A phenylalanine on a helix near the C-terminus marked this site on a bacterial tRNA-specific adenosine deaminase, its ring lying among leucines and a rim of charged side chains. All structures and binding effects described here were predicted by computation, and none was measured.

Target sequence: MNHEYFMNEALIEAKKALAKNEVPIGAVIVREGEIIGRGHNLCETNNDATAHAEIMALRNAGQGLGTWRLNGALIYVTIEPCPMCAGALINSRIETVVYGADEPKFGSAGSQINLLQFPGFNHQVRIIAGIQKEECENLIKGFFKTLRERKKK

Starting antibody Fv: VH: EVQLVESGGGLVQPGGSLRLSCAASGFDVDVYYIHWVRQAPGKGLEWVASILESVGLTSYADSVKGRFTISADTSKNTAYLQMNSLRAEDTAVYYCARRELGLRSEGSIFGFDYWGQGTLVTVSS VL: DIQMTQSPSSLSASVGDRVTITCRASQSIDGDLLAWYQQKPGKAPKLLIYSADKLQSGVPSRFSGSRSGTDFTLTISSLQPEDFATYYCQQIDDLYSLTFGQGTKVELK

The predicted pose of the binder on its target:
């Protein structure tokens, strides 16, 4: 399993979000070495606070497979999942989350809290952090720096 | 005031190389999209390449991929288009233009609000 | 790639006429990702309309943009002598394909 290859695919999704003036977060879902779902942030486009990259990728995979249970699948996401997305990964039976950049304020794969491996839940998700971390960080931090510097004029 | 000034155009033989410059003033080149757009004599506008330096993003039209490279030097506040393996069909006036990055909820997806005057590239033997 | 087809490719009009130029996308696009430009001979293009229907600062109010499905329209409500020019639409929906229409030349009758 080449984690760097699939994180690069998630970065391609993030750049699609950037092109749409969305926060540039991307995700791909992989099972048995094949991408089965893709998504990027569409919160602004859809006026939908839940339209995170992970949720969009989960919906895409579910629609394509005709099932909502994604046992044995990995999700690659450019930023550490928030609490909402962590819950969605658990509910969908994702086996492993692979993420690039930490989310220190809202991250739920270890930065603020680890919801994904809470032993009281009915499913736990394996965590691989820091894949393509620098590239993922540069994209998201560059985006917010640009927005702040544009507004200061 | 916001200005973009292109330079570096000229006559070049097929297979040759040329570097265009887009000197920006009145704004920081690294936090705006910079685009190159060309117009062959008597023809319409054709997008060529884009850069958003602050996020490390570059993109290219299919007609120039592998031959052209867009870049920026923030210390000089200048964007560049390196053109290699030039062909007769690359003959055009080359404009640089800027576009503001926005967030969609802020109301608008912006157009190319400032353009330079253009620099002519002629590819002829 | 998304192709943008403008119609008409040219038109003749008199000062005071209402002029309508149409740009059609080859497939569905986000309507907020379309701009209109004016270009006079020997000059760089000038942005008129962004986000399909928003007037750029300094552009006269006789210019307006609208959308119906994949059809985008630029309207000049009362043509002025300075409006004889070529007009281009542009979609910005994909960083990899920032496509312009082929242009519409507006000439004095």
């Amino acid at each position: 399993m080449n984690h760097e290859y699939f994180m690069n695919e998630a970065l391609i999704e993030a750049k699609k979000a950037l092109a749409k003036n969305e926060v540039p977060i991307g995700a791909v879902i992989v099972r048995e070495g094949e991408i089965i779902g893709r998504g990027h942030n569409l919160c602004e486009t859809n006026n939908d606070a839940t339209a995170h990259a992970e949720i969009m990728a989960l919906r895409n995979a579910g629609q394509g497979l005709g099932t909502w249970r994604l046992n044995g699948a990995l999700i690659y996401v450019t930023i550490e999942p928030c609490p909402m997305c962590a819950g969605a990964l658990i509910n969908s039976r994702i086996e492993t989350v692979v993420y690039g950049a930490d989310e220190p304020k809202f991250g739920s794969a270890g930065s603020q809290i680890n919801l994904l491996q809470f032993p009281g839940f009915n499913h736990q998700v394996r965590i691989i952090a820091g894949i393509q971390k620098e590239e993922c960080e540069n994209l998201i931090k560059g985006f917010f720096k640009t927005l702040r510097e544009r507004k200061k004029k | 005031e916001v200005q973009l000034v292109e330079s570096g155009g000229g006559l070049v033989q097929p297979g040759g190389s040329l570097r265009l410059s887009c000197a920006a003033s009145g704004f920081d080149v690294d936090v705006y999209y910079i685009h190159w757009v060309r117009q062959a004599p008597g023809k319409g506008l054709e997008w060529v390449a884009s850069i958003l330096e602050s996020v490390g993003l570059t993109s290219y039209a299919d007609s120039v991929k592998g031959r052209f490279t867009i870049s920026a030097d923030t210390s000089k506040n200048t964007a560049y288009l390196q053109m290699n393996s030039l062909r007769a069909e690359d003959t055009a006036v080359y404009y640089c233009a800027r576009r503001e990055l926005g967030l969609r909820s802020e109301g608008s997806i912006f157009g190319f609000d400032y353009w330079g005057q253009g620099t002519l590239v002629t590819v002829s033997s | 790639d998304i192709q943008m087809t403008q119609s008409p490719s040219s038109l003749s009009a008199s000062v005071g006429d209402r002029v309508t130029i149409t740009c059609r996308a080859s497939q569905s696009i986000d309507g907020d990702l379309l701009a209109w430009y004016q270009q006079k001979p020997g000059k760089a293009p000038k942005l008129l309309i962004y986000s399909a229907d928003k007037l750029q600062s300094g552009v006269p109010s006789r210019f307006s943009g609208s959308r119906s499905g994949t059809d985008f329209t630029l309207t000049i409500s009362s043509l002025q002598p300075e409006d004889f020019a070529t007009y281009y639409c542009q979609q910005i929906d994909d960083l990899y394909s920032l496509t312009f229409g082929q242009g519409t030349k507006v000439e004095l009758k």

Antibody residues carry HC (heavy chain) or LC (light chain) and are numbered sequentially along each chain; unprefixed residues belong to the target. At the start, HC Leu101 and HC Leu103 in CDR-H3 both rested on that phenylalanine, Phe143, while HC Glu100 formed a salt bridge with Arg150. Each round mutated the template, the best design up to that point.

Round 1 made HC Leu103Asn, which was predicted to impair binding. The leucine had lain against Glu44 and Phe143, and with asparagine the antibody could not be placed reliably. A small polar amide was probably a poor substitute for hydrocarbon beside an aromatic ring.

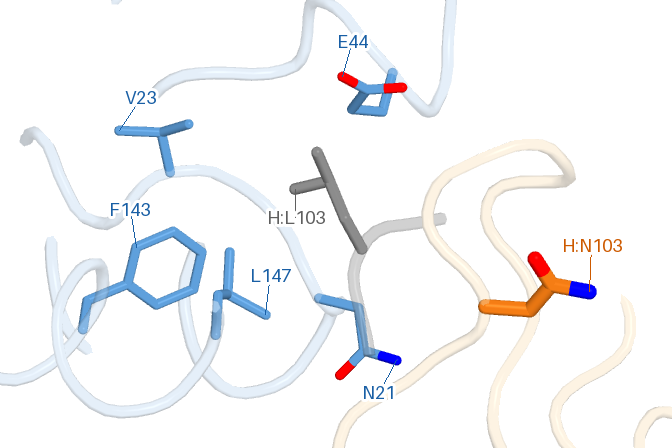
HC Leu103Asn laid onto the template's pose near Glu44 and Phe143, with the old side chain gray, the new one orange and target residues blue. These views use one predicted model apiece and draw its polar contacts as dashes; the description keeps to bonds found in a majority of the models.

Round 2 combined HC Val31Gly, HC Tyr33Arg and HC Leu103Tyr, and predicted affinity fell sharply. In CDR-H1, the valine had covered Thr146 and Glu149, while the tyrosine only grazed Leu18. No dependable pose emerged, and the effects of removing a side chain, adding a charge and enlarging HC 103 could not be separated.

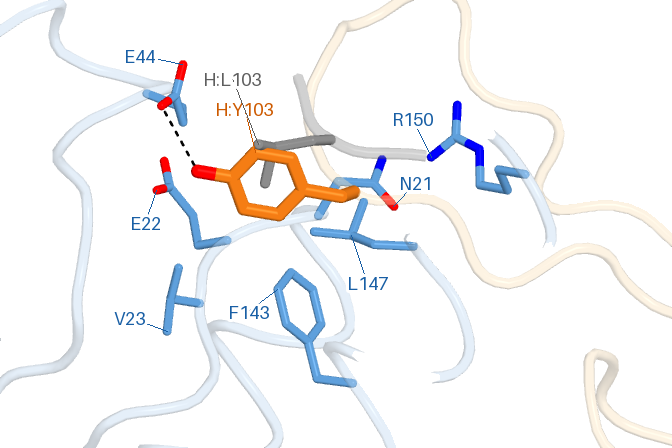
HC Leu103Tyr with Asn21, Glu44, Phe143 and Leu147.

In round 3, HC Leu57Ile with HC Leu103Lys gave a poorer predicted binder. HC Leu57 in CDR-H2 had leaned on Lys15. Lysine at HC 103 might have paired with Glu44, but the binding mode became uncertain, and either mutation could have been responsible.

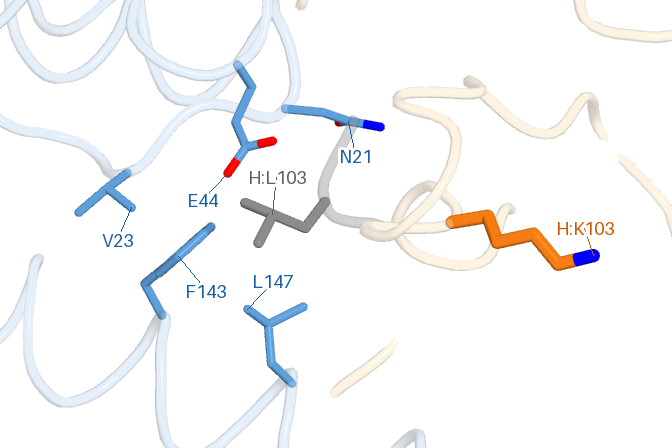
HC Leu103Lys laid onto the template's pose beside Glu44 and Phe143.

Round 4 paired HC Gly102Thr with HC Leu103Asp, and predicted affinity dropped. The glycine's backbone had hydrogen-bonded to Asn21; the variant's placement was unresolved. Threonine may have restricted the loop, or aspartate may have been repelled by Glu44.

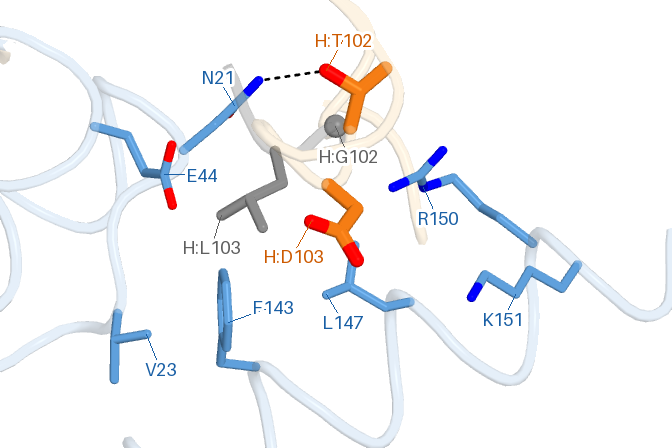
HC Gly102Thr and HC Leu103Asp near Asn21, Glu44 and Phe143.

HC Phe110Tyr, in round 5, was predicted to improve binding and became the template. This CDR-H3 phenylalanine had made no lasting contact, whereas tyrosine packed against Lys20 and Asn21 and hydrogen-bonded to the Lys20 backbone, plausibly through its added hydroxyl. HC Arg99 also gained hydrogen bonds to Asn21 and the Ala19 backbone, although HC Arg104 let go of Lys20 and Thr45.

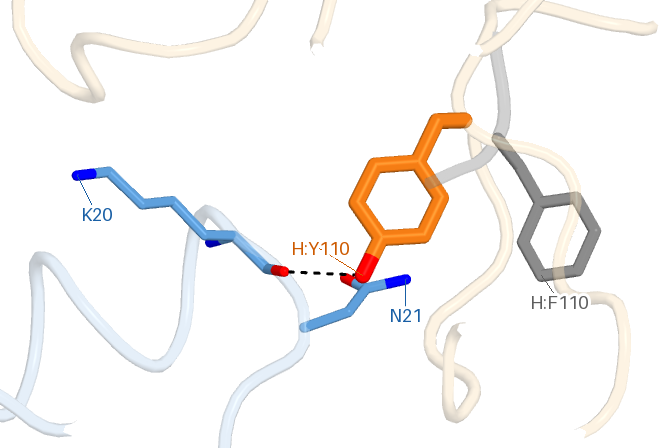
HC Phe110Tyr beside Lys20 and Asn21, with the earlier binder laid onto the new pose.

Round 6 introduced HC Val55Arg, a much poorer predicted binder. The CDR-H2 valine had sat against Gly142, and arginine left no trustworthy pose. A glycine exposes the face of its helix to close approach, which likely suited a compact nonpolar group better than a long charged one.

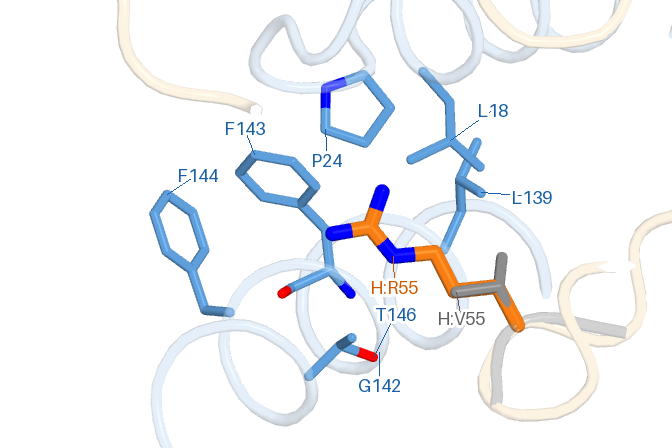
HC Val55Arg laid onto the template's pose near Leu18, Gly142 and Phe143.

With HC Leu103His in round 7, predicted affinity fell steeply. In this template the leucine touched Glu44 and Leu147, while the histidine variant had no well-defined placement. Its ring was presumably too polar for that neighborhood.

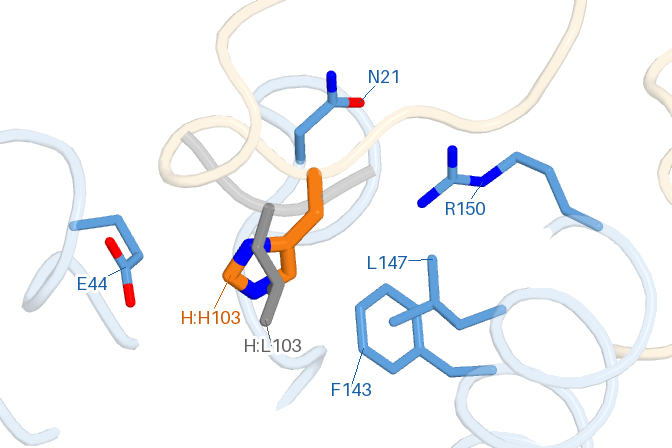
HC Leu103His among Asn21, Glu44, Phe143 and Leu147.

Round 8 tested LC Gly31Leu in CDR-L1, and it was predicted to weaken binding. Glycine had skimmed Thr45 and Asn46, and leucine merely brushed Thr45. HC Asp30 gained a salt bridge to Lys145, but HC Arg99 lost its hydrogen bonds and HC Leu52 left Leu18, suggesting that the extra bulk shifted the interface without adding useful packing.

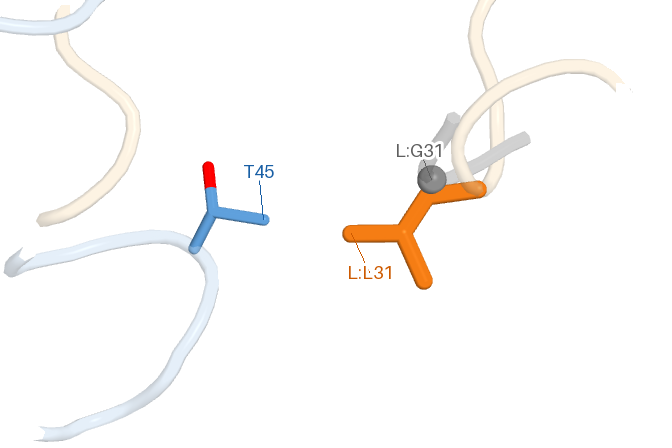
LC Gly31Leu near Thr45, with the earlier binder laid onto the new pose.

HC Leu103Ile followed in round 9 and lowered predicted affinity. Isoleucine kept the contact with Leu147 but not with Glu44, and hydrogen bonds from HC Ser105 to Glu44 and from HC Tyr110 to Lys20 disappeared. Hydrophobicity alone was evidently insufficient; branching next to the backbone may have disturbed the loop.

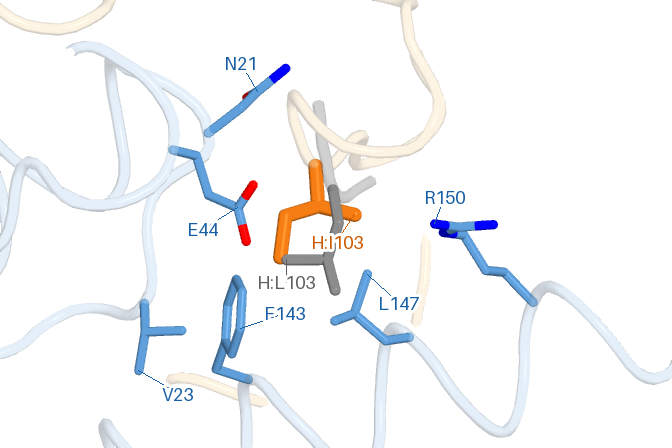
HC Leu103Ile with Glu44, Phe143 and Leu147.

In round 10, LC Gly31Tyr made a poorer predicted binder. Unlike glycine, tyrosine packed on Lys20 and Thr45 and hydrogen-bonded to Lys20. However, HC Asp28 lost its salt bridge to Lys153, and HC Leu52 again left Leu18. Gains elsewhere left the balance hard to read from contacts alone, but as with leucine, bulk here appeared to displace the heavy chain.

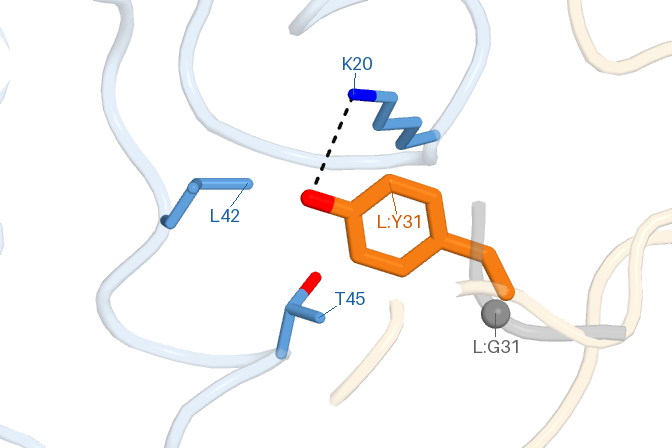
LC Gly31Tyr with Lys20, Leu42 and Thr45, the earlier binder laid onto the new pose.

Round 11 made HC Leu101Asn, which was predicted to impair binding severely. Leucine had nestled among Leu18, Asn21, Phe143 and Thr146, its backbone hydrogen-bonded to Arg150. Asparagine only grazed Asn21, Thr146 and Arg150, and CDR-H1 contacts loosened too. The leucine therefore looked like a hydrophobic anchor.

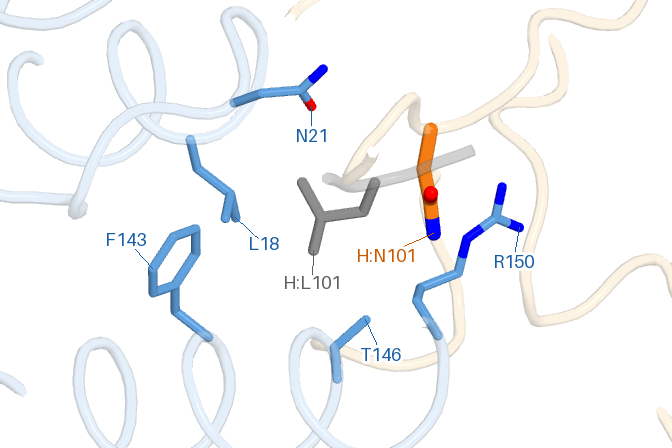
HC Leu101Asn among Leu18, Asn21, Phe143, Thr146 and Arg150.

Round 12 brought together HC Tyr33Phe, HC Leu103Phe and LC Leu95Ile; predicted affinity rose greatly, and all three entered the template. HC 33 traded a hydrogen bond to the Leu18 backbone for packing on Ala19, and HC 103 moved from Glu44 and Leu147 to Lys151. In CDR-L3, LC 95 kept Ala19 and added Lys16. Nearby, LC Tyr96 reached Ile12 and HC Ile109 met Lys20. Broader nonpolar coverage of the N-terminal helix may have helped, though no mutation could be credited individually.

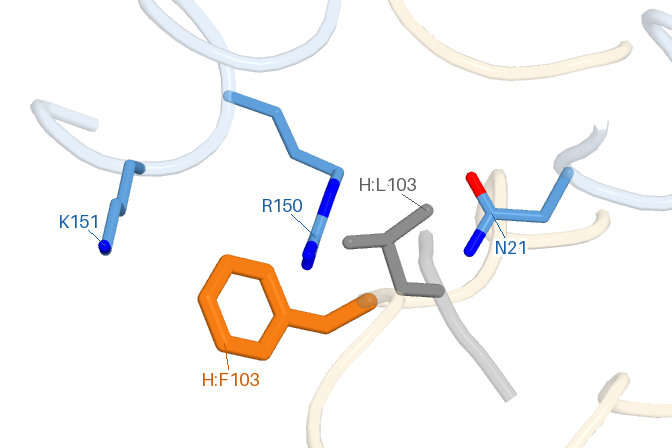
HC Leu103Phe with Asn21, Arg150 and Lys151, the earlier binder laid onto the new pose.

In round 13, HC Arg104Ser with LC Tyr96Phe yielded a better predicted binder, and both were kept. Serine gave up the arginine's packing on Glu44, while LC Phe96 lay on Ile12, Lys15 and Lys16 just as tyrosine had. HC Phe103 now settled against Asn21 and Glu44, and LC Asp94 reached Lys16, though HC Gly102 lost its hydrogen bond to Asn21. Trimming the arginine may have made room for the neighboring ring, but neither mutation was tested alone.

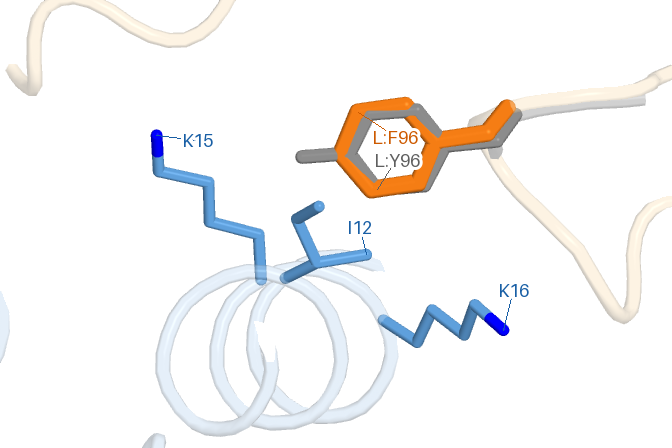
LC Tyr96Phe against Ile12, Lys15 and Lys16.

Round 14 combined HC Asp28Tyr with HC Phe103Asn, and predicted affinity plunged. The mutations removed both the carboxylate that paired with Lys153 and the ring lying on Asn21 and Glu44, and no convincing pose remained. The result echoed round 1, although either loss could have contributed.

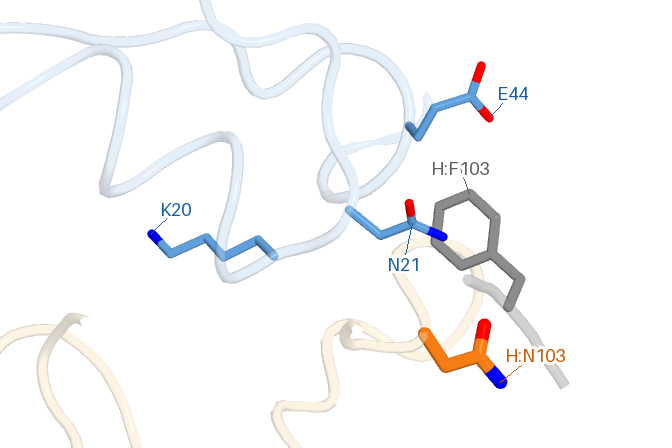
HC Phe103Asn near Lys20, Asn21 and Glu44.

The best design was the round 13 template, a far better predicted binder than the start, with a confidently modelled interface. It carried HC Tyr33Phe, HC Leu103Phe, HC Arg104Ser, HC Phe110Tyr, LC Leu95Ile and LC Tyr96Phe.

Final sequence: VH: EVQLVESGGGLVQPGGSLRLSCAASGFDVDVYFIHWVRQAPGKGLEWVASILESVGLTSYADSVKGRFTISADTSKNTAYLQMNSLRAEDTAVYYCARRELGFSSEGSIYGFDYWGQGTLVTVSS VL: DIQMTQSPSSLSASVGDRVTITCRASQSIDGDLLAWYQQKPGKAPKLLIYSADKLQSGVPSRFSGSRSGTDFTLTISSLQPEDFATYYCQQIDDIFSLTFGQGTKVELK

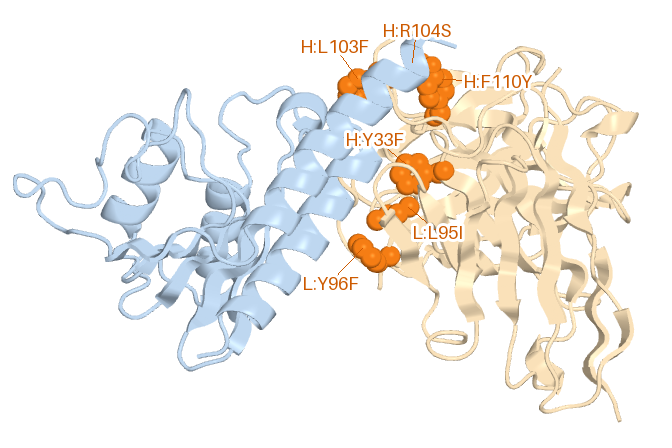
The whole final complex, with the target pale blue, the binder pale orange and side chains that differ from the start as orange spheres.

The predictions favored a nonpolar center: leucine at HC 101 against Phe143, Thr146 and Leu147, and compact valine at HC 55 against Leu18 and Gly142. At HC 103 they favored leucine or, alongside other mutations, phenylalanine. Along the helix from Ile12 to Lys20, the best design placed hydrophobic side chains at HC 33, HC 109, LC 95 and LC 96. Tyrosine at HC 110 helped when introduced, though it was not among the final contacts.

Acidic side chains met the basic rim: HC Asp28 with Lys153, HC Glu100 with Arg150, and LC Asp30 and LC Asp93 with Lys20. HC Asp30, however, sat close to the like-charged Glu149. The predictions disfavored asparagine at HC 101, arginine at HC 55 and bulk at LC 31, along with isoleucine and every variant carrying a polar or charged side chain at HC 103.